The target is a bacterial DUF951 domain-containing protein, with the sequence: MPALPEISEGDVYRMRRQHPCGGWEWSVFRTGADIGMECLTCKRRVMVDRRRFESRARTLVRTADV

The starting antibody Fv, numbered sequentially along its heavy (H:) and light (L:) chains, is: VH: EVKLEESGGGLVQPGGSMKLSCVASGITFSEFPFSWVRQSPEKGLEWVAEIETKSLDSATHYAASVKGRFTISRDDSKSSVYLQMNNLRPEDTGIYYCTTYDWSEPDIDYWGQGTSLTVSS VL: DIVLTQSPASLAVSLGQRATISCRASESYNSDGNLAVNWFQQRPGQPPKLLIYAASNLVSGVPARFSGSGSGTDFSLNIHPMEEDDTAMYFCQQMRGTLYTFGGGTKLEIK

Predicted structure:
């Protein structure tokens, strides 16, 4: 199954729309059917379905390798 | 088409208890966190409590002024949020709003019309 | 524990003129410098309604005469030109995870 989308825990994404707290970047804390995201500015956590995540993410900013 | 309807407010004596309800429709309830926000002439708008989605373990958070006295809960099978309020004080008087927002549409927020609570002798 | 201080508490503005409402935060996040406030309008007998999110993003359907600006700890809401429908209370708000705070509100009315 090498064809699965590569969304990994610890990855950081910039979203298409600014979070109401003022933040733009979110880290992935959980993967699966739903994606767990944490806003790096205010630490808000949300769970969104994978298709909605993919439509809302703009740019992979950095990967989890640390 | 999204609707939040609060109920359960009324007149109660100091030291009494009251339970508020909020029924949500037009959304996938399980995907949303919910908050209670209250409003009074003296204090304006004041956030009271929030409950996170079940997928985030339905974690609860409280303002310091209500911690230990109020309990927020959710029943996803009924699309409902509750606020159990114990040991009520005159300072708890106000209009209580149920609120949420959609992370994927950050320019959309949802508020109910509010339910009135009066704590007085 | 961010405190939001709004000024003025009350403002009367002639039709067609500019209304400016200030919101000052007691502190700013240092993590990425992006902290911002949201602006709500509350007409009599109604719940608050979001106008502007993250300091300057106008909500869909809100008239272009509303605008927001500011950064760090100092933010403002502008209404130009002032219209009769704009008579309301205005609140700034900030989100910090699940900790929300509101400014004390500004009553705006036609002079």
């Amino acid at each position: 199954m090498p064809a699965l989308p590569e969304i990994s825990e610890g990855d950081v994404y910039r979203m298409r729309r600014q979070h109401p707290c003022g933040g733009w970047e979110w880290s992935v804390f959980r993967t699966g059917a739903d994606i767990g995201m944490e806003c790096l500015t205010c630490k808000r956590r949300v769970m969104v379905d994978r298709r909605r995540f993919e439509s809302r993410a703009r740019t992979l900013v950095r990967t989890a390798d640390v | 088409e999204v609707k939040l309807e609060e109920s359960g407010g009324g007149l109660v004596q100091p030291g009494g208890s009251m339970k508020l309800s909020c029924v949500a429709s037009g959304i996938t309830f399980s995907e949303f966190p919910f908050s209670w926000v209250r409003q009074s002439p003296e204090k304006g708008l004041e956030w009271v409590a929030e409950i996170e989605t079940k997928s985030l373990d339905s974690a609860t958070h409280y303002a310091a002024s209500v911690k230990g006295r109020f309990t927020i809960s959710r029943d996803d099978s009924k699309s409902s949020v509750y606020l159990q309020m114990n040991n009520l004080r005159p300072e708890d008087t106000g209009i209580y709003y149920c609120t949420t927002y959609d992370w994927s549409e950050p320019d959309i927020d949802y508020w109910g019309q509010g339910t009135s609570l009066t704590v007085s002798s | 524990d961010i405190v939001l201080t709004q000024s003025p508490a009350s403002l009367a503005v002639s039709l067609g003129q500019r209304a400016t409402i200030s919101c000052r935060a007691s502190e700013s996040y240092n993590s990425d410098g992006n902290l911002a406030v949201n602006w709500f309008q509350q007409r009599p007998g109604q719940p608050p309604k979001l106008l502007i999110y993250a300091a300057s993003n106008l909500v869909s359907g809100v008239p272009a005469r509303f605008s927001g600006s500011g950064s760090g700890t100092d933010f403002s809401l502008n209404i130009h030109p002032m219209e009769e429908d704009d008579t309301a209370m205005y609140f700034c708000q900030q989100m910090r995870g699940t900790l929300y705070t509101f400014g004390g509100g500004t009553k705006l009315e036609i002079k």

All structures and binding effects are computed, not measured, and may be mistaken.

The first candidate applies H:Y101N + L:A54V to the starting design, the current lead. H:Y101 in CDR-H3 hydrogen-bonds to target H19, and L:A54 in CDR-L2 packs against Q18 and P20 (residues without a chain prefix are the target's). Predicted binding is greatly reduced, and the lead stays. The valine adds contact with G22, but the asparagine makes no steady contact. Either the missing aromatic ring or crowding by the valine could be responsible.

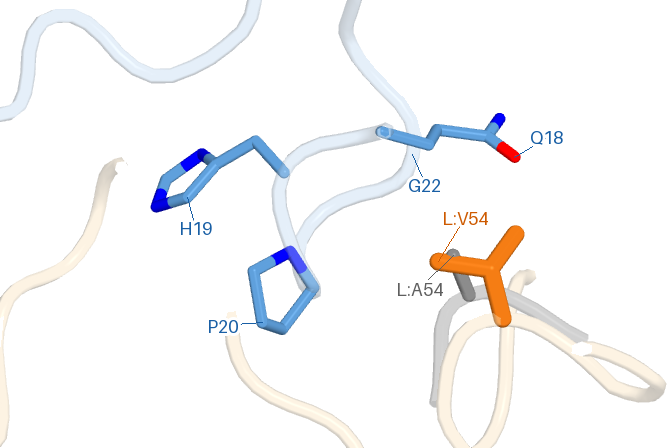
L:A54V near target Q18, H19, P20 and G22, with the old side chain gray, the new one orange and target residues blue. Each close-up shows one of several predicted models, with close polar atoms joined by dashes; the text follows the consensus of the predictions, so the two can differ.

In L:A36W + L:Y53R, the CDR-L1 alanine shares a backbone hydrogen bond with C21, while the framework tyrosine hydrogen-bonds to R17 and lies against Q18. The predicted effect is strongly negative. No reliable bound structure emerges, so contacts offer no explanation. Tryptophan may be too bulky, or the arginine may repel R17.

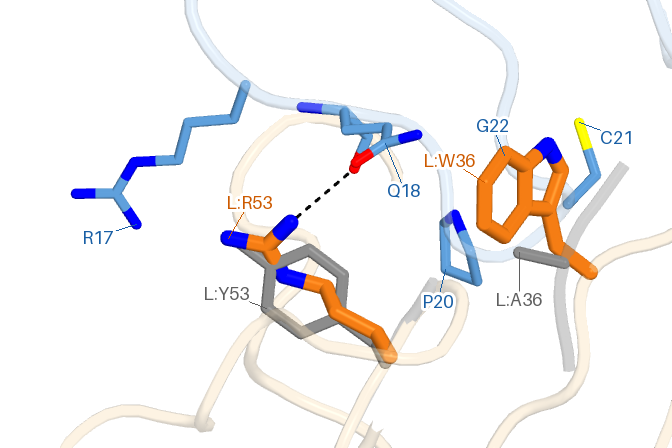
L:Y53R + L:A36W near target R17, Q18, P20, C21 and G22.

H:E105D shortens a CDR-H3 side chain that forms salt bridges with R17 and R56. Predicted binding is essentially unchanged, and the substitution is not kept. Aspartate reaches only R17, suggesting that bridging both arginines is unnecessary.

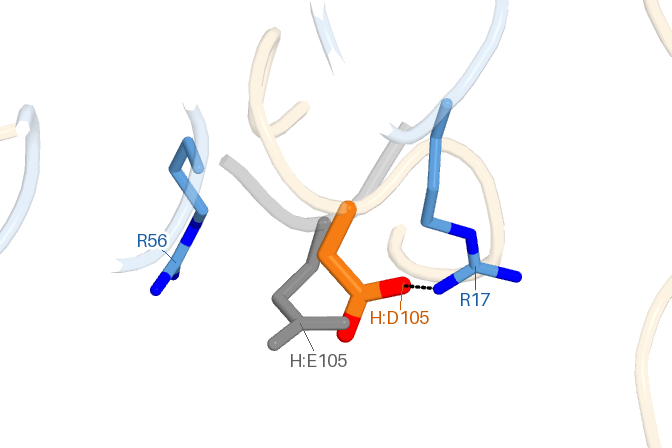
H:E105D with target R17 and R56.

L:A36V enlarges the residue whose backbone bonds to C21. It is predicted to be harmless, and the lead stays. Valine rests against G22 without that bond, while the CDR-L3 backbone gains hydrogen bonds to R44 and H:E50 loses its R44 salt bridge. These changes may roughly cancel.

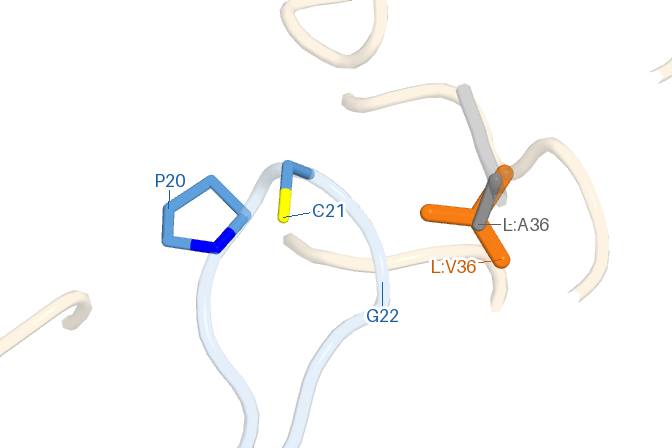
L:A36V beside target P20, C21 and G22.

H:S104Q + L:N38W replaces a serine that touches R56 and bonds to it through its own backbone, and an asparagine that touches P20 and bonds to the proline's backbone. The pair is predicted to be very harmful. Both new residues keep these partners, but the hydrogen bonds from H:Y101 to H19 and L:D32 to T41 disappear. The added bulk may displace neighboring residues, though neither substitution can be singled out.

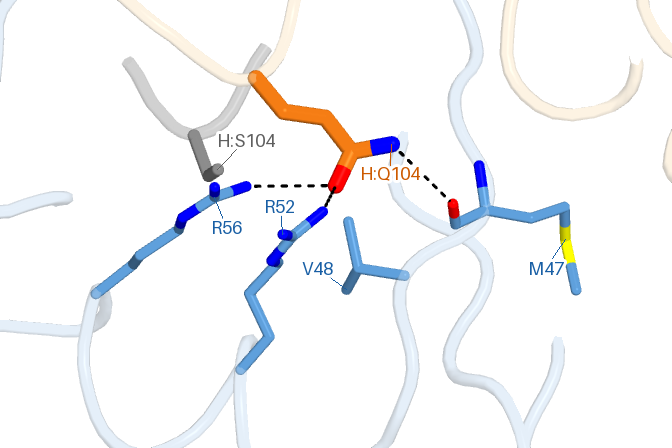
H:S104Q near target M47, V48, R52 and R56.

L:N38S places a smaller residue at the same CDR-L1 contact with P20. Predicted binding is about the same, and the lead stays. Serine only grazes P20, so the asparagine's hydrogen bond appears dispensable.

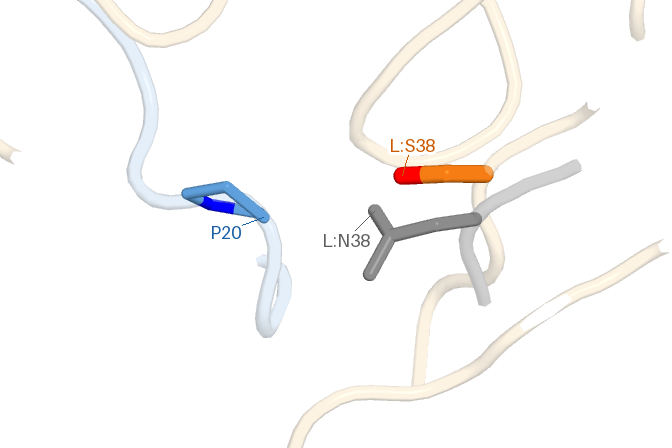
L:N38S with target P20.

L:D32S removes a CDR-L1 carboxylate that touches and hydrogen-bonds to T41. The predicted effect is neutral, and the substitution is not kept. Serine instead lies against L40 and bonds to its backbone, apparently an even trade along this target loop.

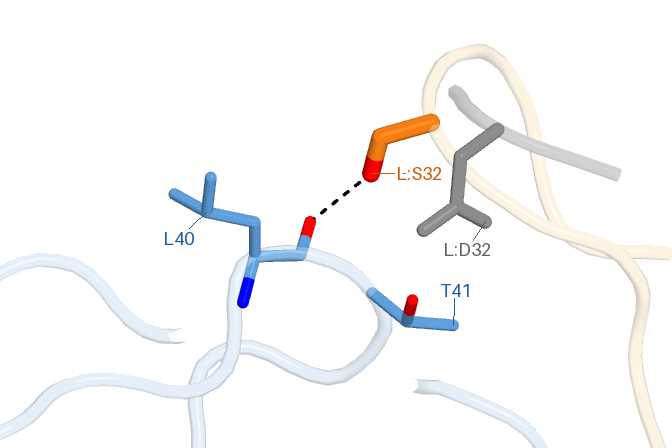
L:D32S with target L40 and T41.

L:R96Y changes a CDR-L3 arginine that only brushes C42. Predicted binding is improved, and this candidate becomes the current lead. The tyrosine packs against T41, and the backbones of L:M95 and L:G97 bond to R44, although H:E50 releases R44 and L:D32 releases T41. A neutral ring plausibly suits this spot better than a positive charge, given the nearby K43, R44 and R45.

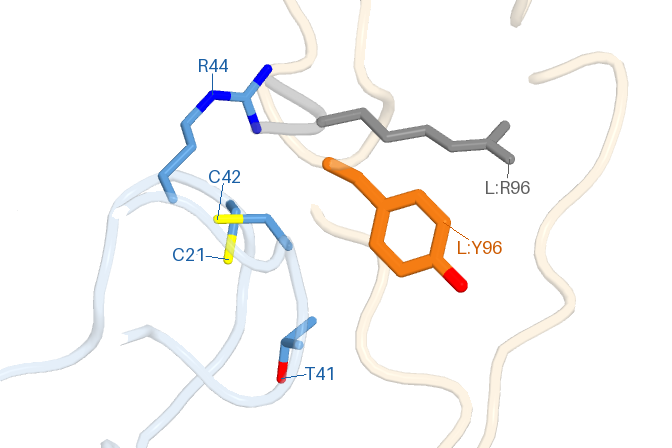
L:R96Y near target C21, T41, C42 and R44.

H:E52Q + L:T98S alters a CDR-H2 glutamate with no stable contact and a CDR-L3 threonine whose backbone bonds to R44. The pair is predicted to be helpful and joins L:R96Y in the lead. Glutamine hydrogen-bonds to the R45 backbone, while serine scarcely reaches R44. The H:E50 salt bridge returns, H:Y101 packs against P20, and L:Y96 leaves T41. An amide can donate a hydrogen bond to an exposed strand, unlike a carboxylate, but the gain cannot be assigned to either substitution alone.

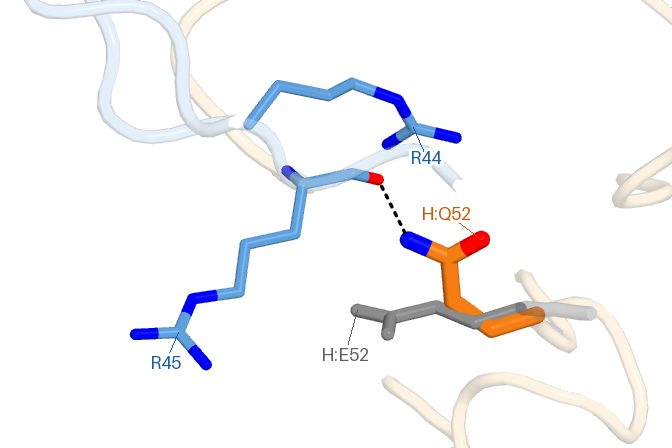
H:E52Q with target R44 and R45.

L:A36P returns to the alanine backbone-bonded to C21. Here the predicted effect is negative. Proline packs against C21 and G22 but has no backbone NH to donate, and L:N38 loses its bond to P20. Since valine and L:N38S each gave up one of these bonds harmlessly, the cost may come from losing both or from proline's rigidity.

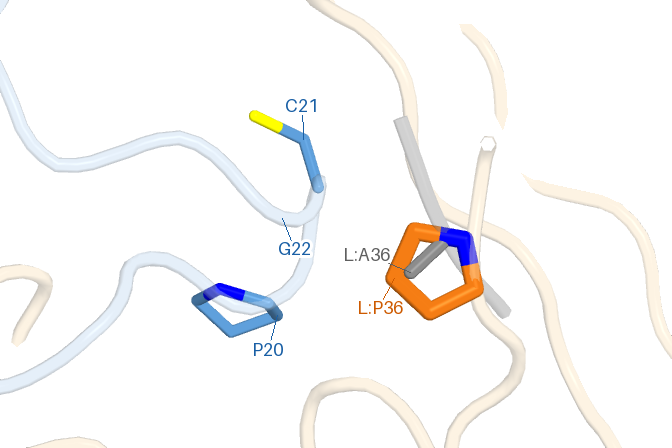
L:A36P beside target P20, C21 and G22.

H:Q52E + L:N34S replaces the glutamine bonded to R45 and a CDR-L1 asparagine lightly touching C21, G22, G23 and T41. Predicted binding is reduced. Glutamate makes no lasting contact, serine only skims C21 and G22, and H:E50 loses its salt bridge to R44. Weaker engagement of the R44–R45 strand is a possible cause, although the serine may also contribute.

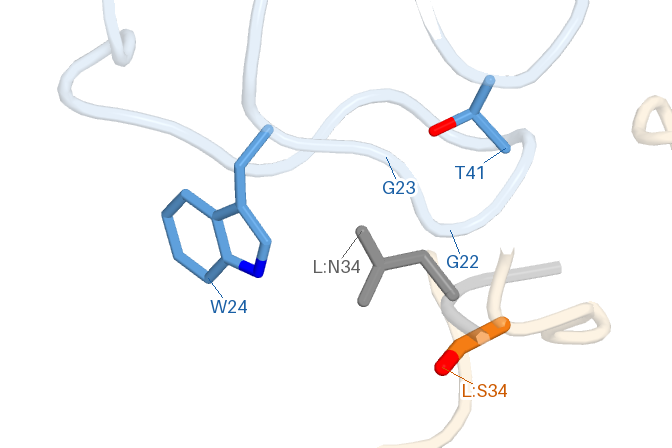
L:N34S near target G22, G23, W24 and T41.

H:E50Q + H:Q52E swaps the CDR-H2 acid paired with R44 and the amide bonded to R45. Predicted binding is little changed, and the lead stays. H:E52 takes over the R44 salt bridge, and H:Q50 hydrogen-bonds to the same arginine. An acid at either position can apparently serve R44 when the other holds glutamine.

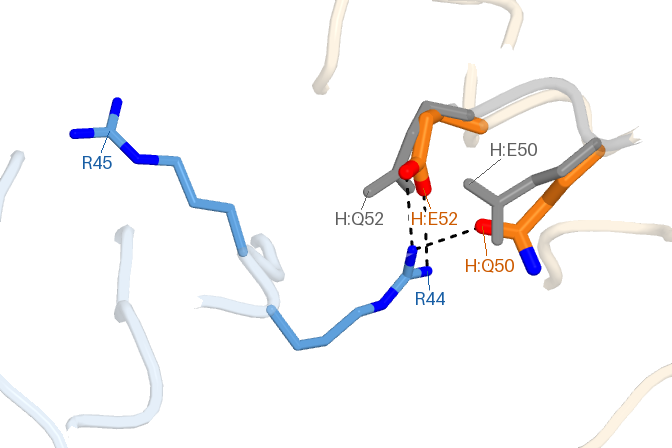
H:Q52E + H:E50Q with target R44 and R45.

H:W103F + L:Y53D changes the CDR-H3 tryptophan lying against M15, W26, V46 and V48, along with the tyrosine against Q18. The combination is predicted to be severely harmful. Phenylalanine sits against H19 and P20 instead, and aspartate pairs with R17, which H:E105 releases. Vacating the hydrophobic patch is a plausible cost, but removal of the tyrosine may matter too.

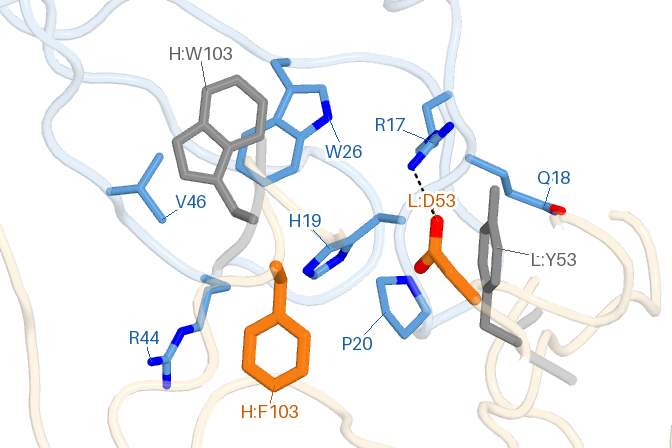
H:W103F + L:Y53D near target R17, Q18, H19, P20, W26, R44 and V46.

L:V59A trims a CDR-L2 residue with no persistent target contact. Predicted binding is effectively unchanged, and the lead stays. Alanine makes no steady contact either, consistent with a position outside the interface.

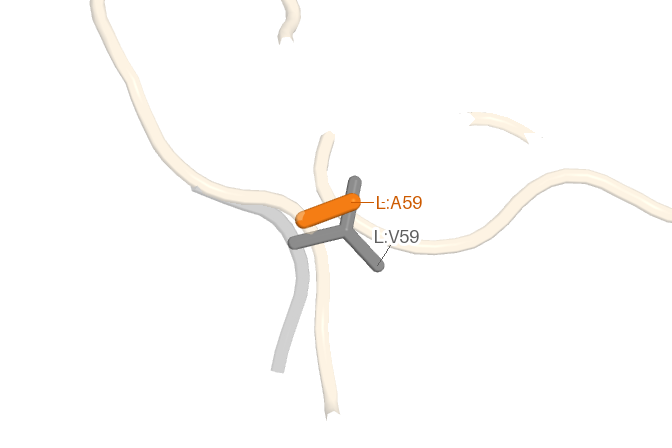
L:V59A, with no target residue near enough to be drawn.

L:Y53Q changes only the framework tyrosine resting against Q18. It is predicted to be harmful. Glutamine makes just glancing contact with P20, while H:P106 loses its packing on P20 and L:M95 its packing on C21. The ring probably helps seat this target loop, which also fits the poor predictions for candidates with arginine or aspartate here.

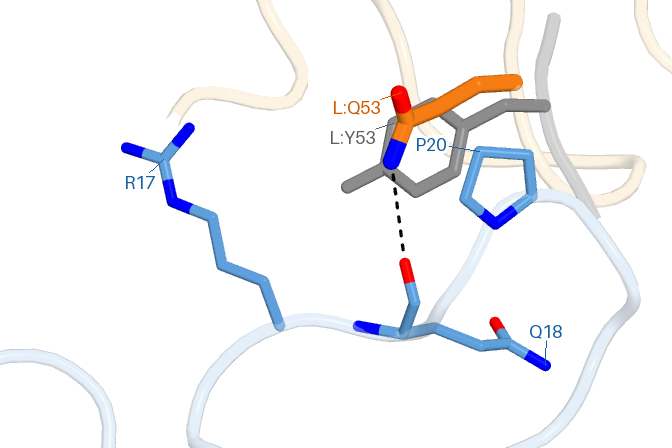
L:Y53Q near target R17, Q18 and P20.

L:Y100F removes the CDR-L3 hydroxyl that hydrogen-bonds to R44. The substitution is predicted to be harmless and is not kept. Phenylalanine hardly contacts R44, so the bond seems to add little, perhaps because the arginine has other partners.

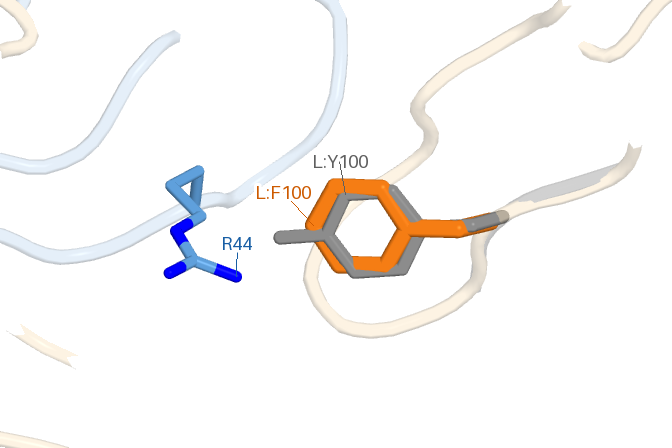
L:Y100F with target R44.

H:W103V shrinks the residue covering M15, W26, V46 and V48. The predicted effect is negative. Valine reaches only W26 and V46, and L:G97 loses its backbone bond to C42. Hydrophobicity alone appears insufficient, as the patch seems to need the breadth of tryptophan.

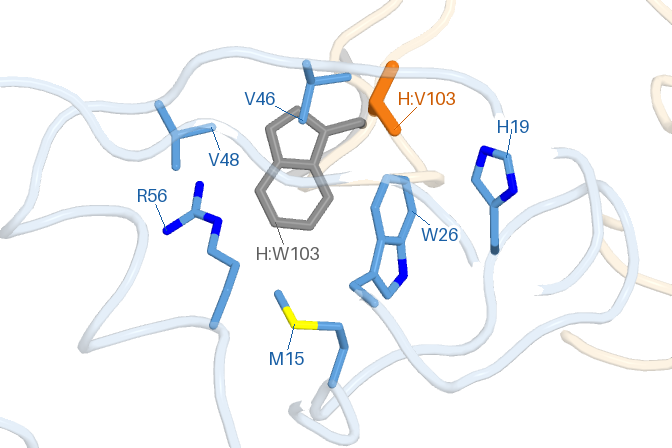
H:W103V near target M15, H19, W26, V46, V48 and R56.

H:I108K + H:D109W changes neighboring CDR-H3 residues, neither in steady contact with the target. Predicted binding is improved, and both enter the lead. Tryptophan packs against P20, while lysine makes no stable contact. H:Y101 now bonds to R44, L:Y100 no longer does, and L:Y53 regains its bond to R17. Aromatic packing on the proline is a likely contributor, though the lysine could act indirectly through loop shape.

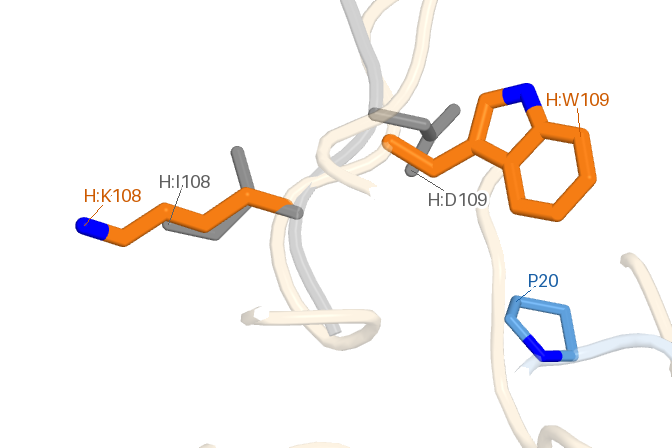
H:D109W + H:I108K near target P20.

The best design carries H:E52Q + H:I108K + H:D109W + L:R96Y + L:T98S. Its predicted binding is greatly improved over the start, and its interface is modelled with confidence. Its sequence is: VH: EVKLEESGGGLVQPGGSMKLSCVASGITFSEFPFSWVRQSPEKGLEWVAEIQTKSLDSATHYAASVKGRFTISRDDSKSSVYLQMNNLRPEDTGIYYCTTYDWSEPDKWYWGQGTSLTVSS VL: DIVLTQSPASLAVSLGQRATISCRASESYNSDGNLAVNWFQQRPGQPPKLLIYAASNLVSGVPARFSGSGSGTDFSLNIHPMEEDDTAMYFCQQMYGSLYTFGGGTKLEIK

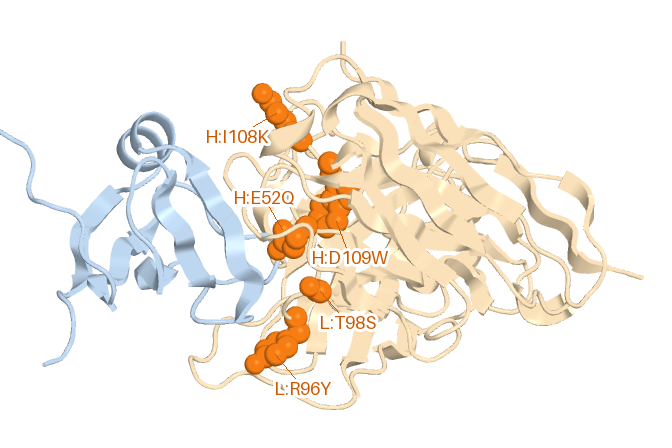
The whole final complex, with the target pale blue, the binder pale orange and side chains that differ from the start as orange spheres.

Against this target, the predictions favor aromatic packing. Single substitutions support tryptophan at H:103 over the M15, W26, V46 and V48 patch, tyrosine at L:53 against Q18, and tyrosine rather than arginine at L:96 beside T41–K43. H:Y101 and H:W109 near P20 also look favorable, although both were tested only in combination.

The modelled interface meets the target's arginines with acids: H:E50 at R44, H:E31 and H:D102 at R52, H:E105 at R56 and H:D107 at R17. It also uses an amide at H:52 for the R45 backbone, and H:L56, never varied, against F29 and R45–M47. The individual side-chain hydrogen bonds of L:D32, L:N38 and L:Y100 appear expendable. The predictions argue against smaller residues at H:103, nonaromatic residues at L:53 and proline at L:36. Less certainly, they also disfavor tryptophan at L:36 or L:38, where the binder lies close to the P20–G22 loop.